# Mutating a minibinder against ribonuclease VapC

The binder covers a surface of the bacterial ribonuclease VapC made of helices and loops, where tryptophans, leucines and a methionine lie among charged side chains. The binder has 72 residues and faces this surface with its third and fourth helices.

Target sequence: MRACTAWILDANVVSEMMRPAPEPKVARFLDGIAAEGIGFSAVTVWEVVDGIGRLDPGRRRDDLTERFQGIVDDLFEERIFDWTAADARACALILETKRRRGEPLDDHLPDAMIAGTAVSHGLRIVTRNERDFRNTGAATVNPWTQTRIAG

Starting binder: DKEKLFKEFSENPEKFYELLEKAGKKVSPYDYSLLKFLLDSAKRHYEQGDEENFAAYLETFLEMVEYVLRKQ

Modelled complex:
Amino acid sequence: MRACTAWILDANVVSEMMRPAPEPKVARFLDGIAAEGIGFSAVTVWEVVDGIGRLDPGRRRDDLTERFQGIVDDLFEERIFDWTAADARACALILETKRRRGEPLDDHLPDAMIAGTAVSHGLRIVTRNERDFRNTGAATVNPWTQTRIAG
Amino acid sequence: DKEKLFKEFSENPEKFYELLEKAGKKVSPYDYSLLKFLLDSAKRHYEQGDEENFAAYLETFLEMVEYVLRKQ
Repeated sequence: MRACTAWILDANVVSEMMRPAPEPKVARFLDGIAAEGIGFSAVTVWEVVDGIGRLDPGRRRDDLTERFQGIVDDLFEERIFDWTAADARACALILETKRRRGEPLDDHLPDAMIAGTAVSHGLRIVTRNERDFRNTGAATVNPWTQTRIAG
Repeated sequence: DKEKLFKEFSENPEKFYELLEKAGKKVSPYDYSLLKFLLDSAKRHYEQGDEENFAAYLETFLEMVEYVLRKQ
């Protein structure tokens, strides 16, 4: 039976786990929630691939590509959330709220998509930058500042 | 209307790529890459017959292009 997914990671958390020595607090947090199910959105896959693709060819780019492929291989396909009509509607409402509040939209487009997926699926977002998701209706946790007790 | 979008894309997919390039002149390389990702993803789902995901990607693409091309 497939486990439910309760958490999605934004790109900064995925990038941290791709480092040779990830921050131990982040690794421990992810280990602590793994049984609840961890995934990410299709836009996060794009963000990571785009970021790696901006690097010059060489060892670092190859290492990051391999590390990301390893992360993707450890997830079942259904834990990568493709973009749906429900997500798009939630995203549109988030963008409208940001527009009414006078918040710049250009710096928030991928975050609004991630939040749309989180809201439409009832997921919680693991992120270093909780500020980027304020007023979206999505619940967030910052593993750099959070302590999770075992159990 | 999902059926209308599907028909328009099947008849003239190039018009959407022209919109991408027009919007691309007004945005950063990062935002251009996002817009391109949305349109390419719509095209992929169109080719696979995934009407729901196709419409979701294309509608989001069009909304973001409209925002970018609109003067404030």

Nothing here is measured: all structures and effects on binding are computed. Each step mutates the parent, the best design so far. Residues belong to the binder unless identified as the target's.

## Step 1: Leucine 34 to tyrosine, asparagine 53 to tyrosine

This pair is flagged for a large predicted affinity loss. In the parent, Leu34 rests against target Trp46, Leu109 and Pro110, while Asn53 hydrogen-bonds to the backbone of target Trp83. The variant cannot be placed reliably. Either ring might be too bulky, but their effects cannot be separated.

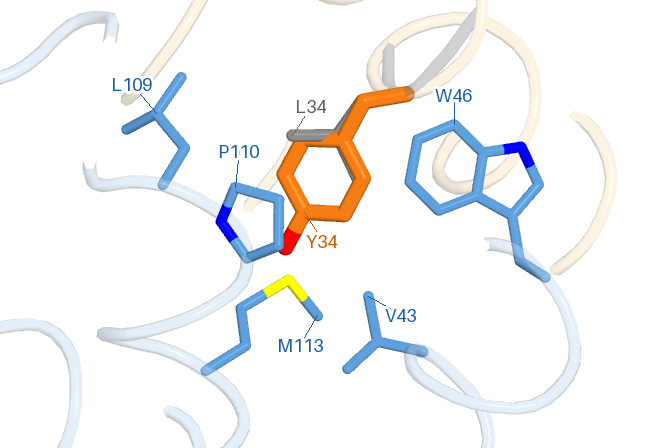
Leucine 34 (gray) to tyrosine (orange), overlaid on the parent's pose, with target residues including Trp46, Leu109 and Pro110 in blue. Here and below, any dashes link polar atoms that lie close in one sampled model; the text goes by what most predictions agree on, which may be fewer bonds.

## Step 2: Histidine 45 to phenylalanine

For this binder, the mutation is predicted to hinder binding severely. His45, on helix 3, hydrogen-bonds to target Asp82, and the variant finds no dependable pose. A purely nonpolar ring may be a poor neighbor for that carboxylate.

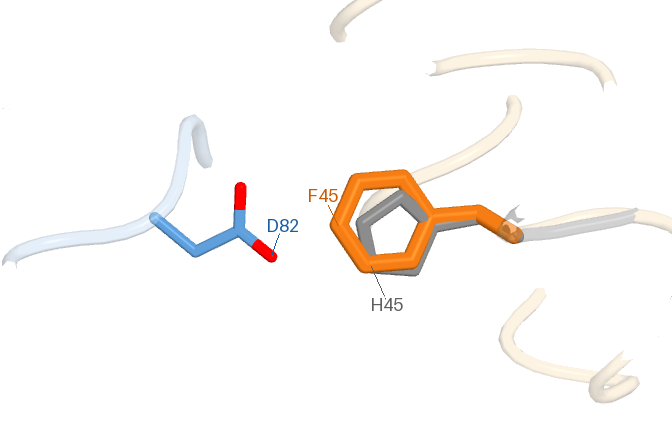
Histidine 45 to phenylalanine, overlaid on the parent's pose beside target Asp82.

## Step 3: Aspartate 31 to isoleucine

The Ile31 variant is expected to bind more strongly and becomes the parent. Asp31, on helix 3, only grazes target Asp106, whereas isoleucine packs against target Asp106 and Leu109. The swap plausibly relieves repulsion between acids while adding hydrophobic contact. Elsewhere, Tyr67 gains contact with target Arg99 and a hydrogen bond to the backbone of target Glu96.

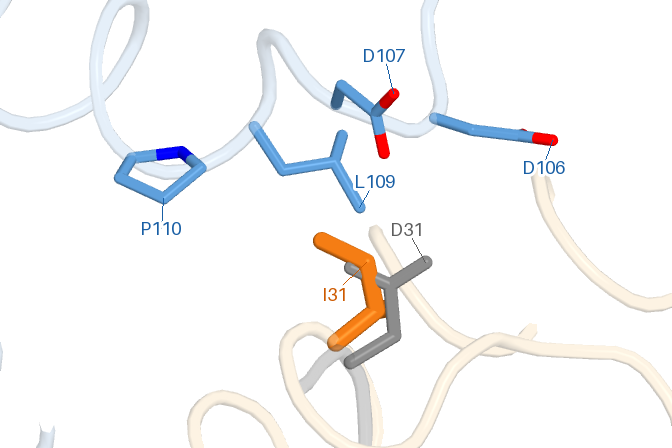
Aspartate 31 to isoleucine, with target Asp106, Asp107, Leu109 and Pro110.

## Step 4: Tyrosine 67 to glutamine

The prediction flags little change in affinity, and the parent stays. Tyr67, on helix 4, lies against target Leu95, Arg99 and Leu105 and hydrogen-bonds to target Glu96 and Arg99. Glutamine keeps only target Leu105. The contacts do not explain why this is tolerated.

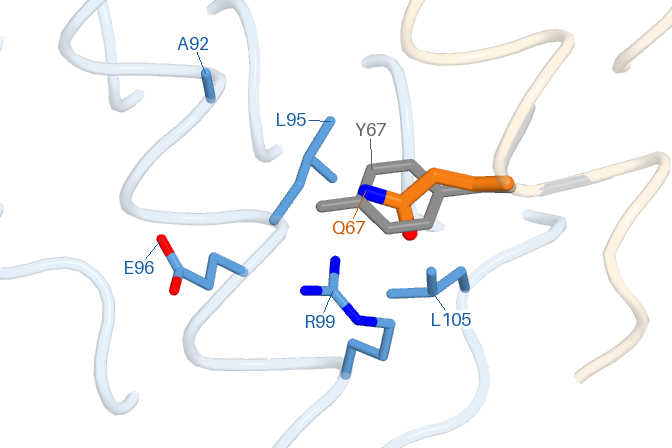
Tyrosine 67 to glutamine, with target Leu95, Glu96, Arg99 and Leu105.

## Step 5: Asparagine 53 to leucine

In the model, this mutation hinders binding. Leucine, on helix 4, touches target Asp82 and Thr84, but its side chain cannot hydrogen-bond to the backbone of target Trp83, which may account for the loss. Phe37 and Tyr67 also shed contacts.

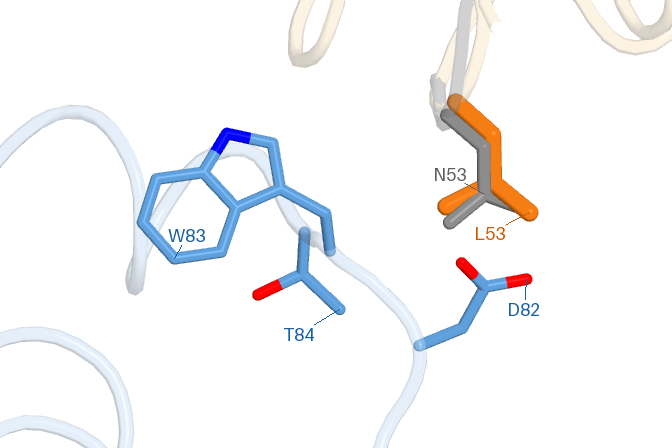
Asparagine 53 to leucine, with target Asp82, Trp83 and Thr84.

## Step 6: Phenylalanine 37 to tryptophan, tyrosine 57 to phenylalanine

This variant is predicted to bind more strongly, and both mutations join Ile31 in the parent. Trp37, on helix 3, keeps contact with target Ala42, Val43 and Trp46 and also reaches target Met113. Phe57, on helix 4, stays against target Trp83 but gives up tyrosine's hydrogen bond to target Asp82.

Elsewhere, Ser28 and Tyr30 engage target Asp107 and Tyr67 reaches target Lys98, while Ser33, His45 and Tyr67 lose hydrogen bonds. Fuller packing may outweigh those losses, though neither mutation can be credited alone.

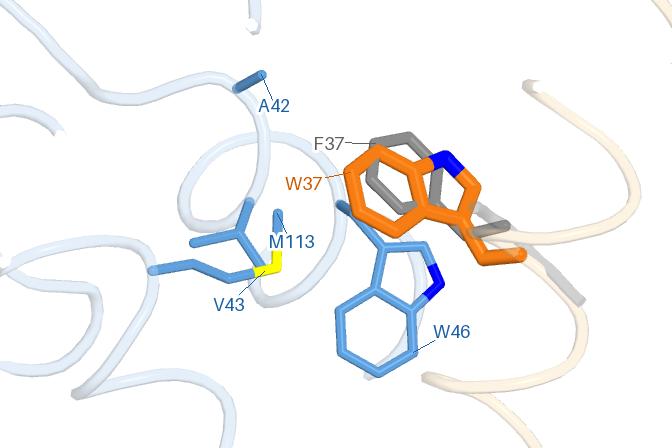
Phenylalanine 37 to tryptophan, with target Ala42, Val43, Trp46 and Met113.

## Step 7: Alanine 56 to leucine

The flag here is a large computed affinity loss. Leucine retains alanine's contacts with target Trp83 and Thr84 and adds target Ala85. Although residues 29 to 31 gain contacts, Trp37 and Thr60 lose target Met113, and Asn53 loses its hydrogen bond. The extra bulk may tilt the binder out of its seat.

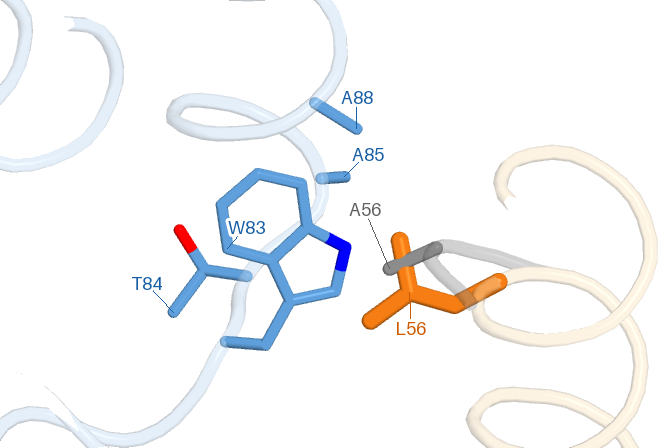
Alanine 56 to leucine, with target Trp83, Thr84, Ala85 and Ala88.

## Step 8: Proline 29 to aspartate

For this binder, the mutation is modelled as binding-neutral and is not kept. Both residues, early in helix 3, merely brush target Arg54, and the new charge forms no salt bridge.

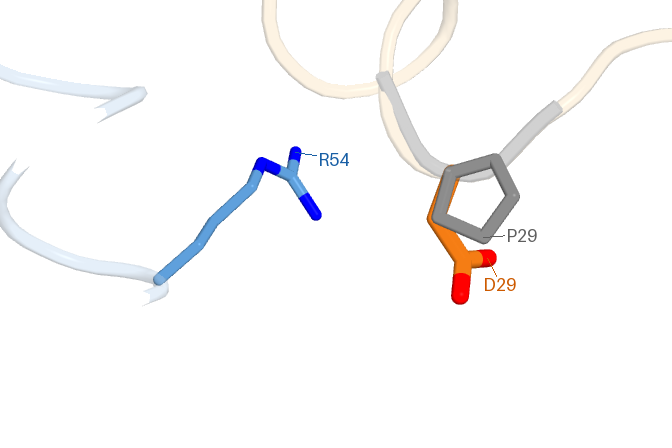
Proline 29 to aspartate, with target Arg54.

## Step 9: Lysine 43 to arginine, valine 68 to isoleucine

This variant is expected to bind about as strongly as the parent, which stays. Neither residue at position 43 makes lasting contact with the target. Ile68 adds target Leu109 to valine's contact with target Leu105, apparently too little to matter.

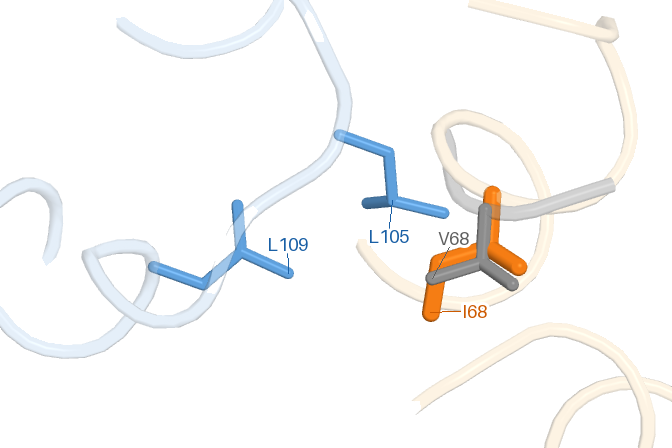
Valine 68 to isoleucine, with target Leu105 and Leu109.

## Step 10: Glutamate 14 to glutamine, tyrosine 67 to glutamine

This pair is flagged for a predicted affinity loss. Position 14, on helix 2, stays off the interface. Tyr67 now spans target Leu95, Lys98, Arg99, Leu105 and Leu109, whereas glutamine reaches only target Leu105. The ring may matter more in this parent than in step 4, although Gln14 could contribute.

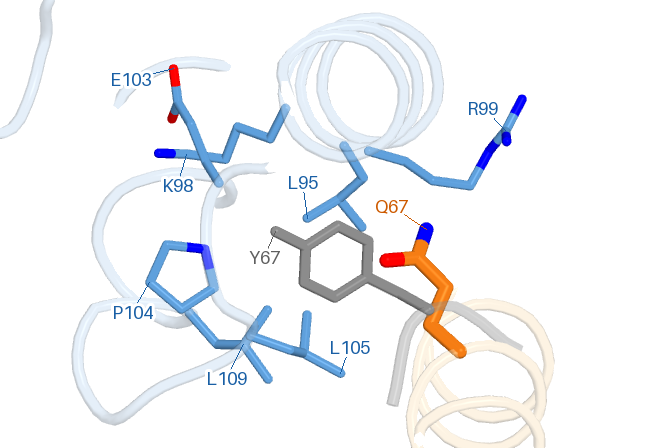
Tyrosine 67 to glutamine, with target Leu95, Lys98, Arg99, Leu105 and Leu109.

## Step 11: Tryptophan 37 to serine

Serine is predicted to hinder binding greatly, and no trustworthy complex emerges. A small polar side chain presumably cannot cover target Ala42, Val43, Trp46 and Met113 as the broad indole ring does.

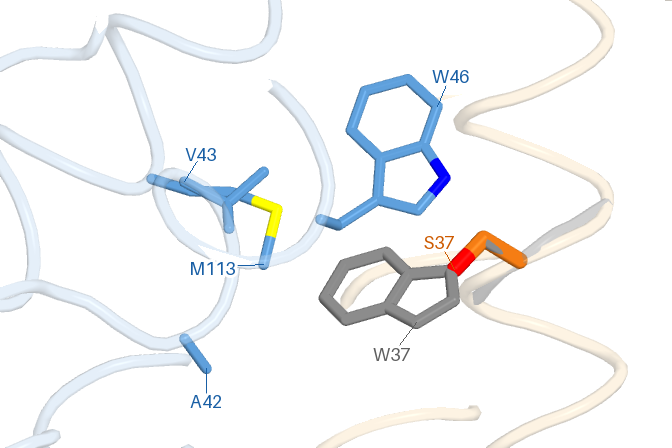
Tryptophan 37 to serine, overlaid on the parent's pose, with target Ala42, Val43, Trp46 and Met113.

## Step 12: Glutamate 14 to glutamine, tyrosine 30 to lysine

As modelled, this variant probably binds about as strongly, so the parent stays. Position 14 again makes no steady contact. Lys30 keeps tyrosine's contacts with target Trp46 and Asp107, loses target Pro110, and replaces a hydrogen bond to target Glu47 with a salt bridge. It also hydrogen-bonds to the backbone of target Asp107. Pro29 and Ser33 gain hydrogen bonds as Asn53 loses its own, and the trades seem to balance.

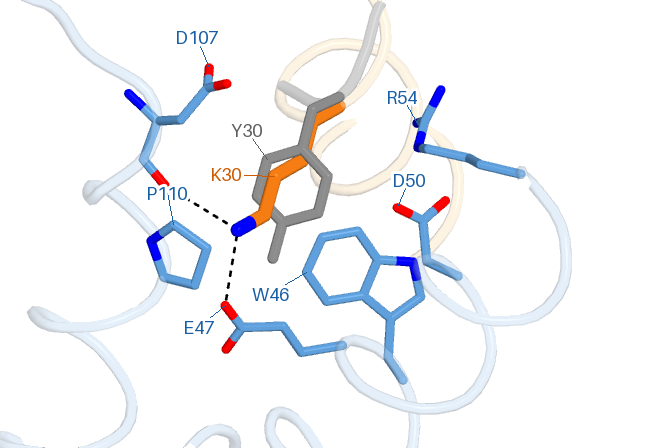
Tyrosine 30 to lysine, with target Trp46, Glu47, Asp107 and Pro110.

## Step 13: Phenylalanine 57 to methionine

The prediction flags an affinity loss. Methionine still touches target Trp83, but Asn53 loses its hydrogen bond and Val68 leaves target Leu105. A rigid ring may position helix 4 better than a flexible chain.

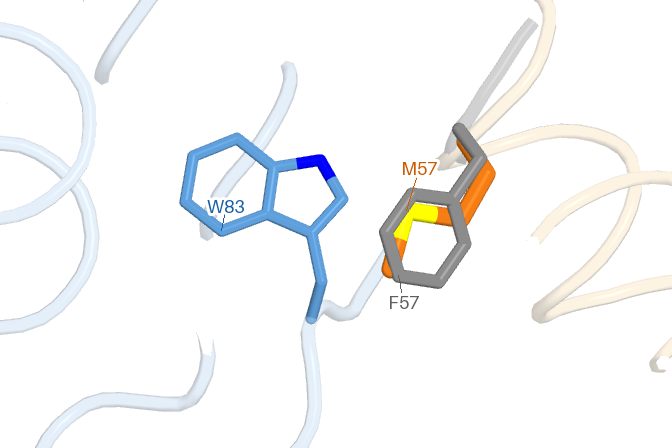
Phenylalanine 57 to methionine, with target Trp83.

## Step 14: Leucine 39 to isoleucine

This mutation is computed to be binding-neutral and is set aside. That fits a conservative swap at a helix 3 position where neither residue engages the target.

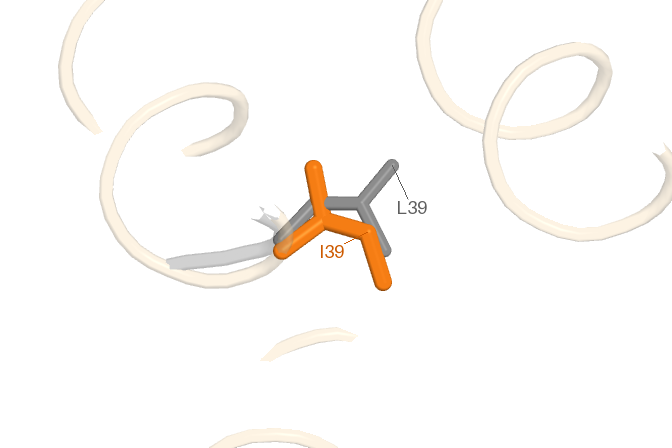
Leucine 39 to isoleucine, with no target residue near enough to draw.

## Step 15: Serine 33 to glutamate, arginine 70 to glutamate

This variant is expected to bind less strongly. Ser33 skims target Trp46, Asp50 and Arg54, while Glu33 packs against that tryptophan. In the terminal loop, Glu70 turns a glancing contact with target Arg99 into a salt bridge. However, Tyr30, Asn53 and Tyr67 lose contacts. Placing Glu33 near target Asp50 may be costly, but this step does not isolate it.

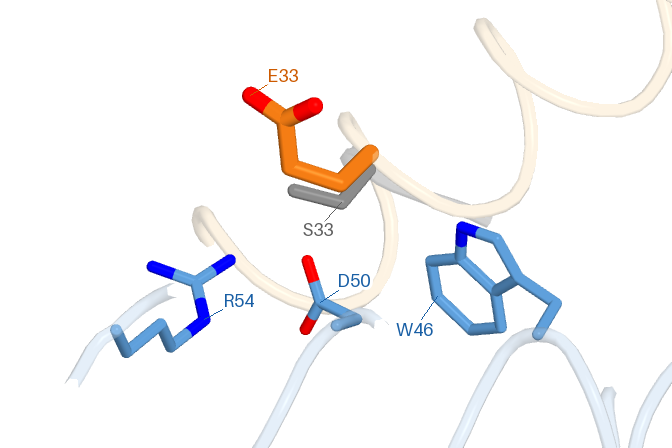
Serine 33 to glutamate, with target Trp46, Asp50 and Arg54.

## Step 16: Asparagine 53 to glutamate

This mutation is flagged for a large predicted affinity loss. The hydrogen bond to the backbone of target Trp83 disappears, and nothing stable replaces it. Like leucine, charged glutamate lacks a side-chain donor, and it may also be repelled by target Asp82.

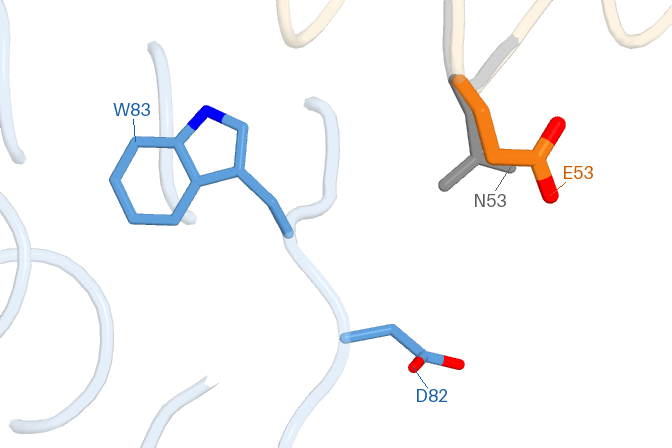
Asparagine 53 to glutamate, with target Asp82 and Trp83.

## Step 17: Tryptophan 37 to methionine, tyrosine 67 to lysine

Together, these mutations are predicted to hinder binding severely, leaving no reliable pose. They remove the rings lying against target Trp46 and Leu105, and may bring positive charge near target Lys98 and Arg99. Either mutation, or both, could be responsible.

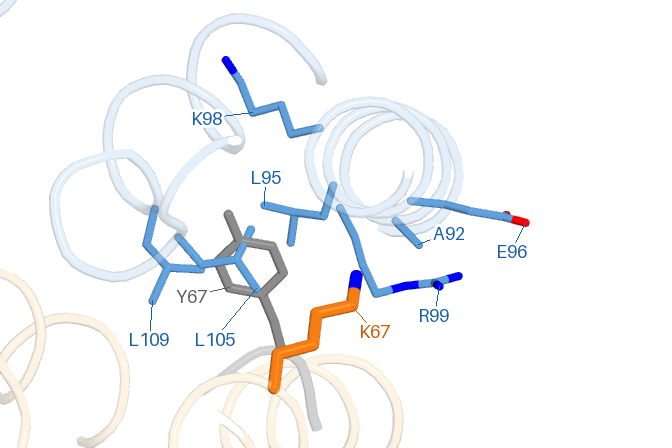
Tyrosine 67 to lysine, with target Leu95, Lys98, Arg99 and Leu105.

## Step 18: Threonine 60 to valine, tyrosine 67 to isoleucine

This variant is expected to bind far less strongly, and its placement is uncertain. Thr60, on helix 4, contacts target Met113 and hydrogen-bonds to target Trp83. Valine has a similar shape but no hydroxyl, while isoleucine lacks the reach of Tyr67. Either loss may matter.

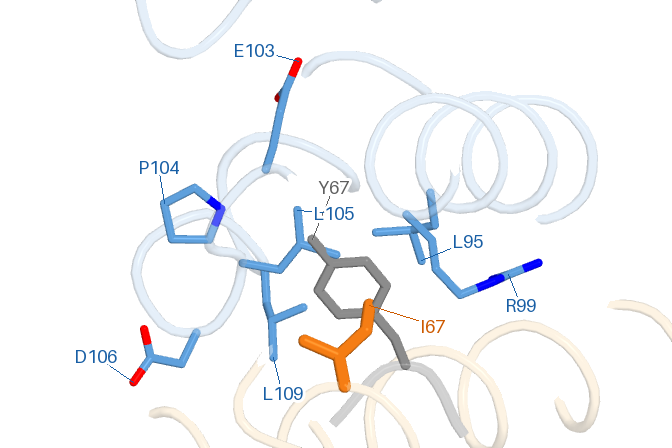
Tyrosine 67 to isoleucine, with target Leu95, Arg99, Leu105 and Leu109.

## The resulting design

The best design is that of step 6, carrying aspartate 31 to isoleucine, phenylalanine 37 to tryptophan and tyrosine 57 to phenylalanine. It is predicted to bind far better than the start, with a confidently modelled interface.

Final binder: DKEKLFKEFSENPEKFYELLEKAGKKVSPYIYSLLKWLLDSAKRHYEQGDEENFAAFLETFLEMVEYVLRKQ

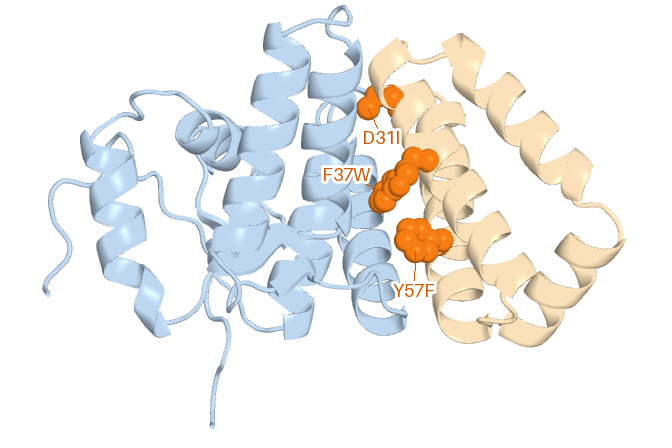
The whole final complex, with the target pale blue, the binder pale orange and the mutated side chains as orange spheres.

## What this target wants from a binder

On helix 3, the predictions favor hydrophobic side chains: isoleucine at 31 beside target Leu109, leucine at 34, and a large aromatic at 37 spanning target Trp46 and Met113. Position 30 accepts tyrosine or lysine, both able to pack and make a polar contact with target Glu47.

On helix 4, they favor surrounding target Trp83 with asparagine at 53, a small residue at 56, an aromatic at 57 and, less certainly, threonine at 60. Tyrosine is the safest choice at 67, although glutamine is tolerated in an earlier parent.

The predictions argue against bulk at 56, a small polar residue at 37, phenylalanine at 45, and acidic side chains at 31 or 53, near the target's aspartates. Conservative swaps at the periphery bring no computed gain, and a new contact is best judged alongside what the rest of the interface loses.